Interviewer: The target is the conjugal transfer protein TraJ from Methyloglobulus sp., possibly just one domain of it: MNNDSTSNRKTTTPIKVCCTPDERQTLIEKAGQCGLSVSNFMRTVGLGIGVVSIVDHRKVDELVRINGDLGRLGGLLKLWLANEAHFKHISTHGFKDQILATISDIKANQTSLKAIIKQVVKS

The starting design is a 67-residue minibinder: MARKRLRRLIAAYADLERSEETFEELEKQFGSGEDDREWLREVKDYLRAILSRLREFIEEAAEEEEE

In silico complex, binder last:
Amino acid sequence: MNNDSTSNRKTTTPIKVCCTPDERQTLIEKAGQCGLSVSNFMRTVGLGIGVVSIVDHRKVDELVRINGDLGRLGGLLKLWLANEAHFKHISTHGFKDQILATISDIKANQTSLKAIIKQVVKS
Amino acid sequence: MARKRLRRLIAAYADLERSEETFEELEKQFGSGEDDREWLREVKDYLRAILSRLREFIEEAAEEEEE
């Protein structure tokens, strides 16, 4: 019943990929690590769709932990910044701006790490 | 790890490393033994620990890309 895009794949001429024996073996191994056939792997990567290795769970966990620690650091800075007493013996007008810029940088880097985590998980 | 993701990780590491330098400079604005100086040092050490873990992750990912 579900006559989706795969029916068109069977009637369309396949794309041939010329490669060395070493390239062929590497493609087979990488597809296997993602739990995909070589054909499916190459199509998925070629269309710009992310793939995730079955054995990458520990790398995802490490990035999640790094990102969590970064969030805690940002929170500590925000709490510190909220107490105006910290600034009473600081005469420069740029000090508060430097802390705010640092918080902004931390937040931007958290967003980048989240995007990488999502790409690693998505396949 | 794809090469684009690796480059983004390296950029994040560089940005956070500059933030550590900022904390070092801000720390010097407080006298020795002040609570705020000690607090900034603890924040800096925490960031340094995060950087160390991120660097190890980047090095491992770079080795996989070289195959």
């Amino acid at each position: 019943m579900n006559n989706d895009s795969t029916s068109n794949r069977k009637t369309t001429t396949p794309i041939k990929v010329c490669c060395t024996p070493d390239e062929r073996q590497t493609l087979i191994e990488k597809a296997g690590q993602c739990g995909l056939s070589v054909s499916n792997f190459m199509r998925t990567v070629g269309l710009g769709i992310g793939v995730v290795s079955i054995v990458d769970h520990r790398k995802v966990d490490e990035l999640v932990r790094i990102n969590g620690d970064l969030g805690r650091l940002g929170g500590l800075l925000k709490l510190w910044l909220a107490n105006e007493a910290h600034f009473k013996h600081i005469s420069t007008h740029g000090f508060k701006d430097q802390i705010l810029a640092t918080i902004s940088d931390i937040k931007a880097n958290q967003t980048s790490l989240k995007a990488i985590i999502k790409q690693v998980v998505k396949s | 790890m794809a090469r684009k993701r690796l480059r983004r990780l390296i950029a994040a590491y560089a940005d956070l490393e500059r933030s550590e330098e900022t904390f070092e400079e801000l720390e010097k604005q407080f006298g020795s033994g002040e609570d705020d100086r000690e607090w900034l040092r603890e924040v800096k050490d925490y960031l340094r620990a995060i950087l160390s873990r991120l660097r190890e992750f980047i090095e491992e990912a770079a080795e996989e890309e070289e195959e």

How does it sit?

Designer: Its two helices lie against a largely helical, hydrophobic surface. The first runs from the target's I116 past N109 to F95. The second follows the target's W80, L73 and I66 to the charged E62 and K59. Between them, the binder's loop residue F30 nestles against the target's W80, I90 and F95. All structures and outcomes here are computed, not measured, and may not reflect real binding.

Interviewer: Is W39→F, in the binder's second helix, a predicted improvement or a regression?

Designer: An improvement. The tryptophan leans on the target's W80, while phenylalanine reaches L76 as well. The binder's D36 also gains a hydrogen bond to W80, although its Y46 loses L76. The smaller ring probably fits this hydrophobic patch better. This design becomes the parent sequence, the one we build on and compare against.

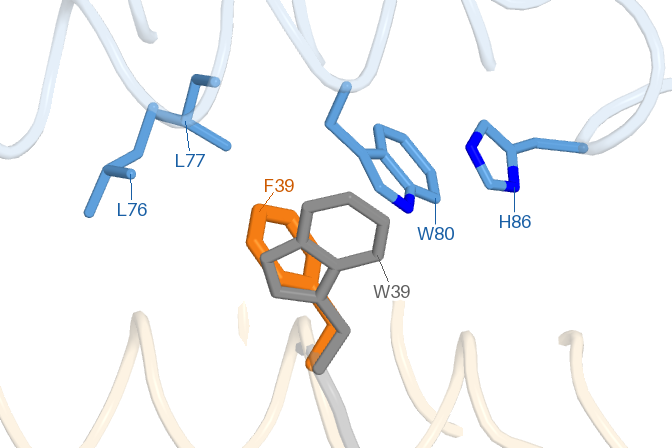
W39→F beside the target's L76, L77, W80 and H86, with the old side chain gray, the new one orange and target residues blue. Here and below, any dashes link polar atoms that lie close in one sampled model; the discussion ignores those that don't recur across predictions.

Interviewer: Is a design with A12→Y, Q29→H and F57→I predicted to bind worse than the parent sequence?

Designer: Yes, far worse. In the parent, A12 grazes the target's N109 and L113, Q29 hydrogen-bonds to its T92, and F57 covers its K59, E62 and L63. The variant cannot be placed reliably, so there are no new contacts to read. Tyrosine may crowd alanine's small space, but no substitution can be singled out.

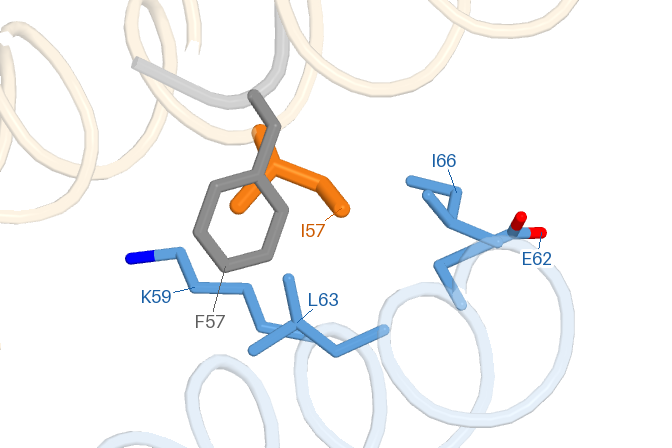
F57→I with the target's K59, E62, L63 and I66.

Interviewer: Is R8→K expected to increase affinity?

Designer: No change is expected. This first-helix arginine rests on the target's I116 and hydrogen-bonds to its Q119, whereas the shorter lysine only brushes I116. That hydrogen bond seems dispensable. The parent keeps R8.

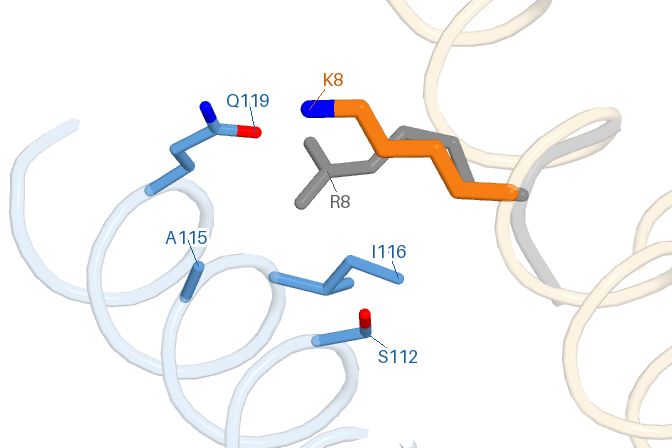
R8→K near the target's I116 and Q119.

Interviewer: Do A12→N, F30→L and L47→V improve predicted binding, or are they a liability?

Designer: A large liability. N12 adds hydrogen bonds to the target's N109 and S112, and V47 retains the contact with its L73. But where F30 touches the target's W80, H89, I90 and F95, leucine reaches only I90. The binder's L16 also loses I106 and N109. An underfilled loop pocket is plausible, though the substitutions share the blame.

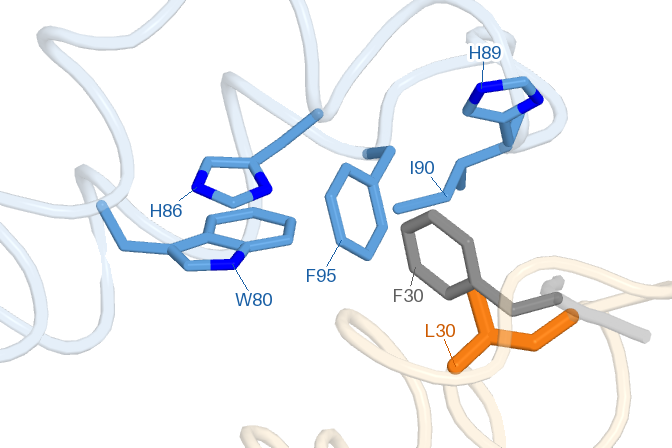
F30→L among the target's W80, H89, I90 and F95.

Interviewer: Do Q29→D, D36→L and E64→Q bring about stronger predicted binding?

Designer: No, it weakens. D29 gives up the target's T92 and F95. L36 trades hydrogen bonds with the target's W80 and H86 for nonpolar contact with W80, I90 and F95. The uncharged Q64 loses the salt bridge to its K59. The added hydrophobic contact apparently cannot cover the combined losses.

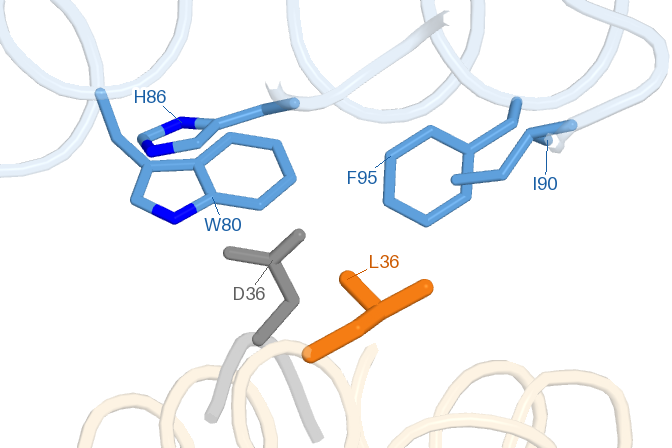
D36→L near the target's W80, H86, I90 and F95.

Interviewer: Is the design with L26→V, V43→L and F57→I predicted to improve on the parent sequence?

Designer: No, it is roughly equal. V26 keeps the target's F95 and I99 but drops Q98, L43 adds its L76 to L73 and L77, and I57 keeps its E62 and L63 but drops K59. All stay hydrophobic, and gains may offset losses. This suggests F57→I alone does not explain the earlier collapse. The parent stands.

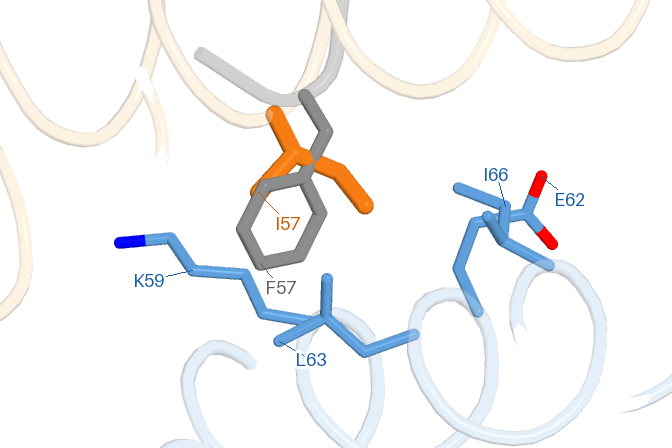
F57→I alongside the target's K59, E62, L63 and I66.

Interviewer: Are F23→L, F30→Y and R53→K a predicted improvement or a regression?

Designer: An improvement. Y30 retains the ring's contacts and adds a hydrogen bond to the backbone of the target's H86, a natural partner for its hydroxyl. L23 stays on the target's L77 and T102 but releases I106. K53 keeps the salt bridge to its D69, loses the one to E62, and escapes arginine's closeness to the like-charged R65. The new bond and the eased repulsion could both help. All three enter the parent sequence.

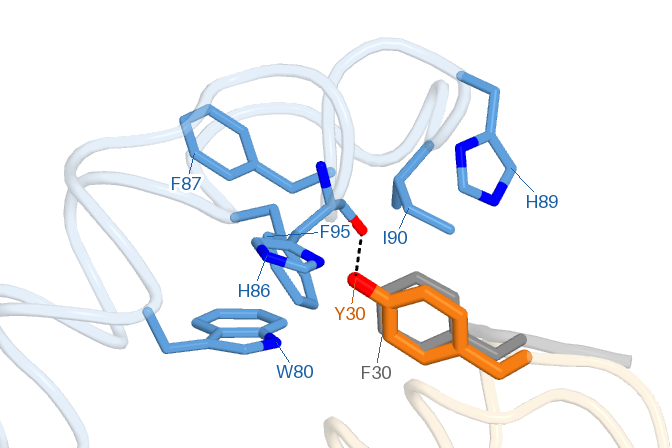
F30→Y among the target's W80, H86, H89, I90 and F95.

Interviewer: Is a design with F39→V, V43→Q and Y46→R predicted to bind worse?

Designer: Yes, worse. On the second helix, V39 loses the target's L76, and polar Q43 moves off its L73 to sit against L76 and L77. Y46 hydrogen-bonds to the target's D69 and covers L73, but arginine does neither and lies near the target's positive R72. Poorer hydrophobic cover and charge repulsion are both likely costs.

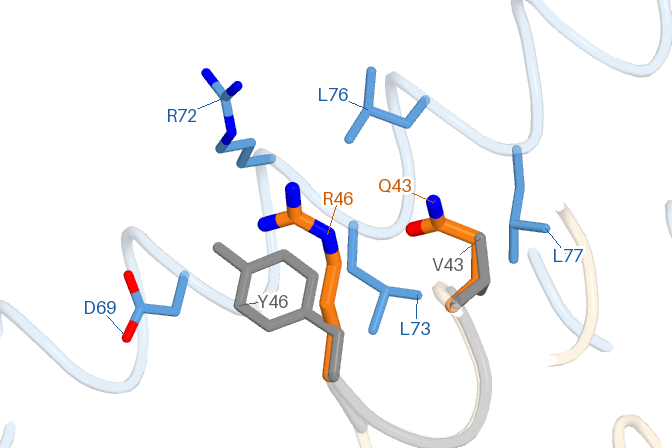
Y46→R and V43→Q facing the target's D69, R72, L73, L76 and L77.

Interviewer: Are R5→A, E34→Q and E64→P expected to increase affinity?

Designer: No change is expected. R5 lies against the target's Q119, which alanine only skims. In the loop, E34's faint touch on the target's H89 disappears, and P64 gives up the salt bridge to its K59. These peripheral contacts seem to matter little, and proline may be tolerable so near the chain's end. None is kept.

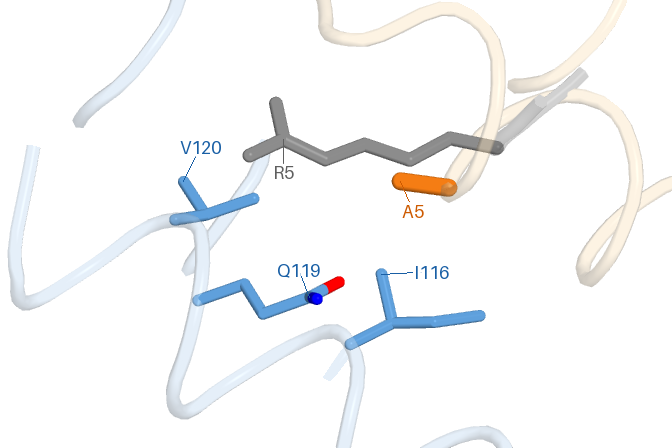
R5→A near the target's I116, Q119 and V120.

Interviewer: Does L26→F improve predicted binding, or is it a liability?

Designer: A large liability. This first-helix leucine fits against the target's F95, Q98 and I99. Phenylalanine loses F95, while the binder's Q29 loses its hydrogen bond to T92 and its Y30 loses H89. The ring is probably too bulky and displaces its neighbors.

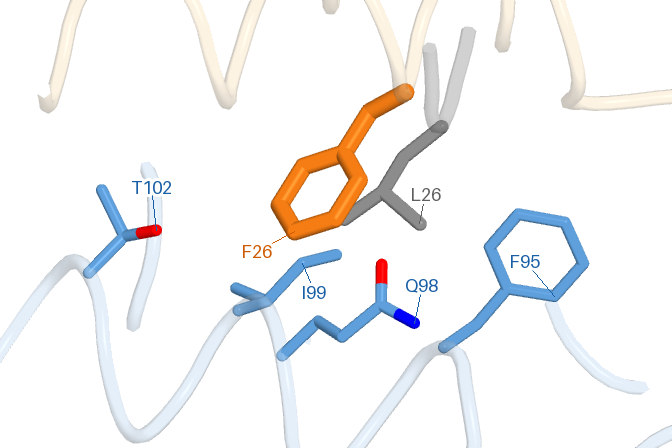
L26→F against the target's F95, Q98, I99 and T102.

Interviewer: Do L16→T, L23→Y and L40→R bring about stronger predicted binding?

Designer: No, it weakens sharply, and no dependable bound arrangement emerges. In the parent, L16 meets the target's L70, I106 and N109, L23 its L77 and T102, and L40 its W80. Putting polar or charged groups at these mostly hydrophobic sites plausibly undermines the interface, though I cannot say which matters most.

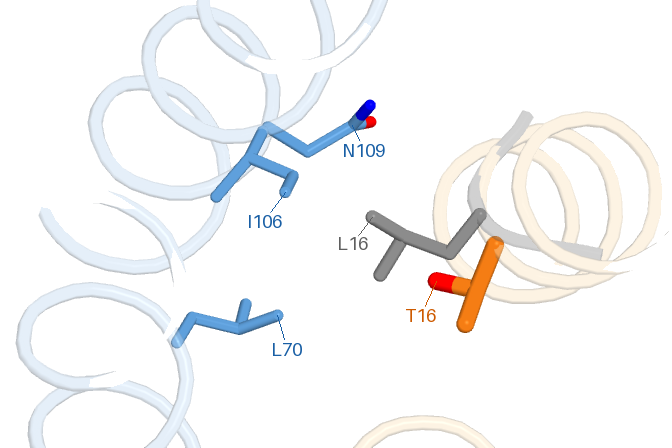
L16→T near the target's L70, I106 and N109, with the variant laid onto the parent's pose.

Interviewer: Is A12→N alone predicted to improve on the parent sequence?

Designer: No, it is a step backward. Alanine only grazes the target's N109 and L113. Asparagine presses on N109 and hydrogen-bonds to S112, yet farther along the helix the binder's L23 loses the target's L77. A larger side chain may nudge the helix out of place, so a new hydrogen bond need not be a net gain.

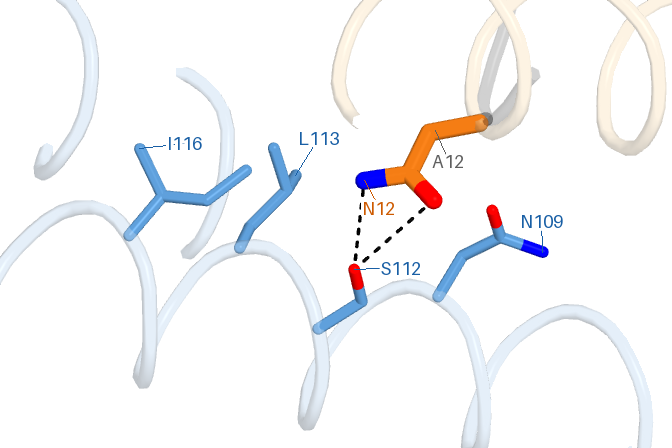
A12→N beside the target's N109, S112 and L113.

Interviewer: Are R5→E, E60→R and A61→E a predicted improvement or a regression?

Designer: An improvement. E60 sits near the target's E62, negative against negative, and arginine turns that into a salt bridge. A61 has no lasting contact, whereas glutamate pairs with the target's K59. On the first helix, E5 adds the target's I116 to Q119, and L9 gains its L113. Better charge matching is a likely reason, though no substitution is isolated. All three join the parent sequence.

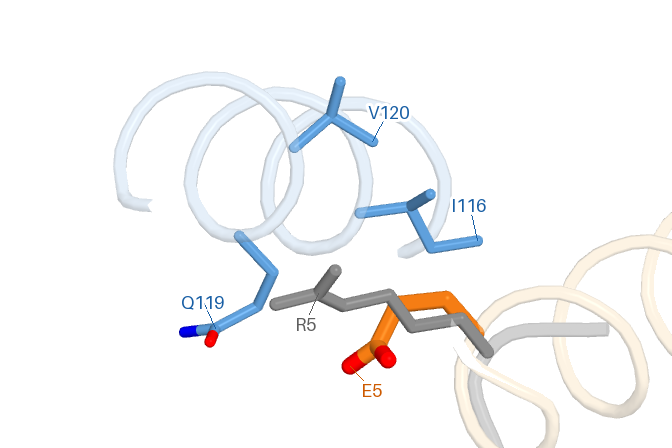
R5→E beside the target's I116, Q119 and V120.

Interviewer: Is the D36→N design predicted to bind worse?

Designer: No, it is equivalent. Aspartate hydrogen-bonds to the target's W80 and H86. The similarly shaped asparagine still touches both but bonds only to W80, so the charge and the H86 bond appear optional. D36 stays.

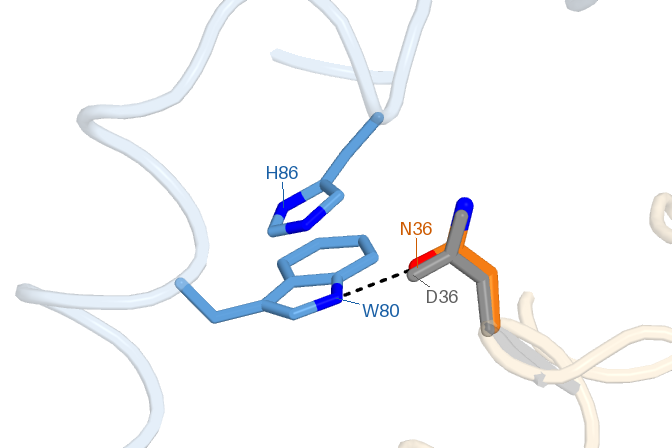
D36→N with the target's W80 and H86.

Interviewer: On the current parent sequence, is L26→F expected to increase affinity?

Designer: No, a decrease is expected. This time the ring keeps leucine's contacts with the target's F95, Q98 and I99, but the binder's Q29 loses both T92 and F95. Again, extra bulk seems to come at a neighbor's expense.

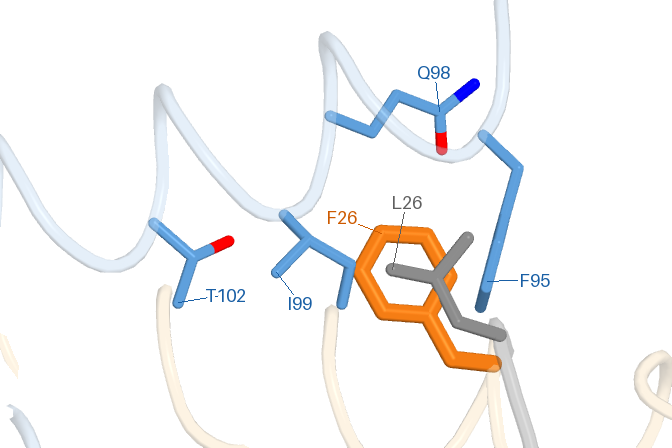
L26→F near the target's F95, Q98, I99 and T102.

Interviewer: Does L6→I improve predicted binding, or is it a liability?

Designer: Neither, it's neutral. This first-helix position makes no lasting target contact with either side chain, so the interface has little to gain. L6 remains.

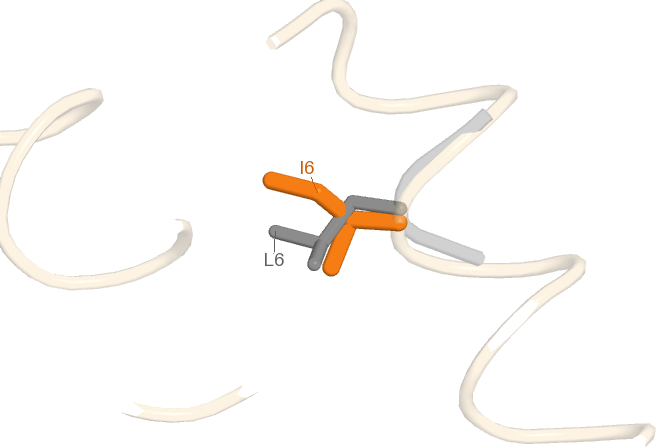
L6→I, with no target residue close enough to be drawn.

Interviewer: Does E24→Q bring about stronger predicted binding?

Designer: No, it matches the parent. Both side chains stay clear of the target, so removing this first-helix charge presumably goes unfelt. E24 is retained.

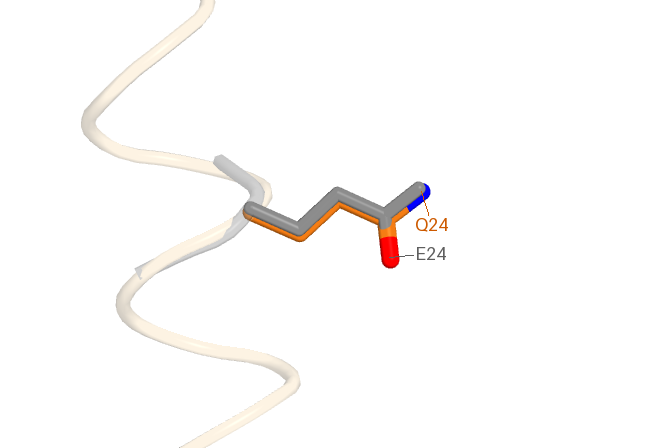
E24→Q, with no target residue near enough to appear.

Interviewer: Is M1→W predicted to improve on the parent sequence?

Designer: No, it is a large step backward. The terminal methionine lightly touches the target's K59, L63, I116 and V120, and tryptophan settles firmly on L63, I116 and V120. However, the binder's L9 loses L113, its L23 loses L77, and its Q29 loses the bond to T92. The big ring may act as a wedge, shifting the whole first helix.

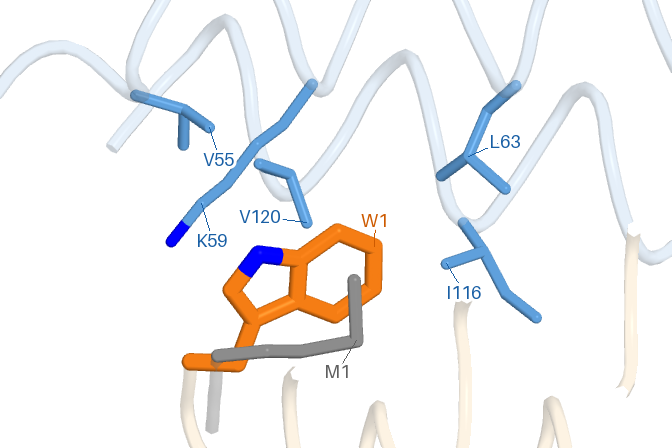
M1→W among the target's K59, L63, I116 and V120.

Interviewer: Is Q29→V a predicted improvement or a regression?

Designer: Neither, it performs on par. Valine cannot make glutamine's hydrogen bond to the target's T92, but it still touches T92 and F95 and adds I90, while the binder's Y30 loses H89. Nonpolar contact may compensate, which suggests that losing this bond does not alone explain the other setbacks. Q29 stays.

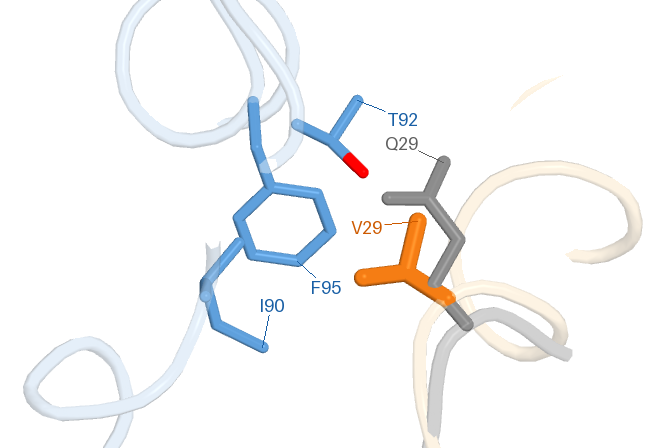
Q29→V beside the target's I90, T92 and F95.

Interviewer: Which design comes out best overall?

Designer: The one carrying R5→E, F23→L, F30→Y, W39→F, R53→K, E60→R and A61→E. It is predicted to bind far better than the start, with a confidently modelled interface: MARKELRRLIAAYADLERSEETLEELEKQYGSGEDDREFLREVKDYLRAILSKLREFIEREAEEEEE

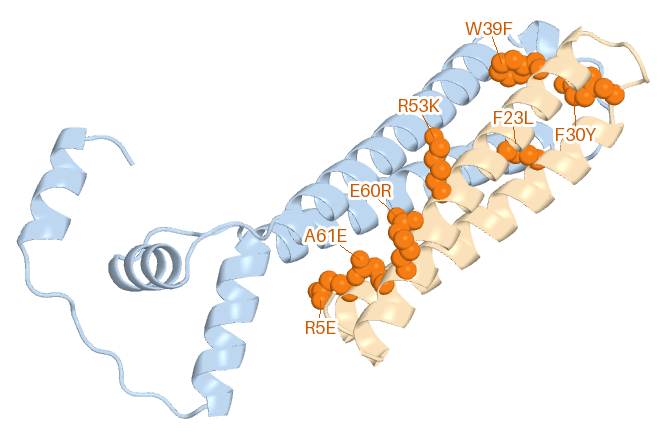
The whole final complex, with the target pale blue, the binder pale orange and side chains that differ from the start as orange spheres.

Interviewer: So what does this target want from a binder?

Designer: The predictions favor a continuous, closely fitted hydrophobic face. On the binder's first helix, that means leucines at 9, 16, 23 and 26, with a small residue at 12. On the second, it means F39 and L40 against the target's W80, and nonpolar residues at 43, 47, 50, 54 and 57 along its L77, L73, L70, I66 and L63.

They also favor binder tyrosines at 30 and 46, combining ring contact with hydrogen bonds to the target's H86 backbone and D69. Charges do best when matched, with the binder's K53 to D69, R60 to E62 and E61 to K59. Apart from F39, the gains come from grouped substitutions, so individual credit is uncertain.

Binder positions 6, 8, 24, 29 and 36 tolerate the single substitutions tried. The predictions disfavor added bulk at 1, 12 and 26 and, less certainly, a smaller residue at 30, polar groups in the hydrophobic face, or a positive charge beside the target's R72. A new contact seems worthwhile only when the rest of the interface stays seated.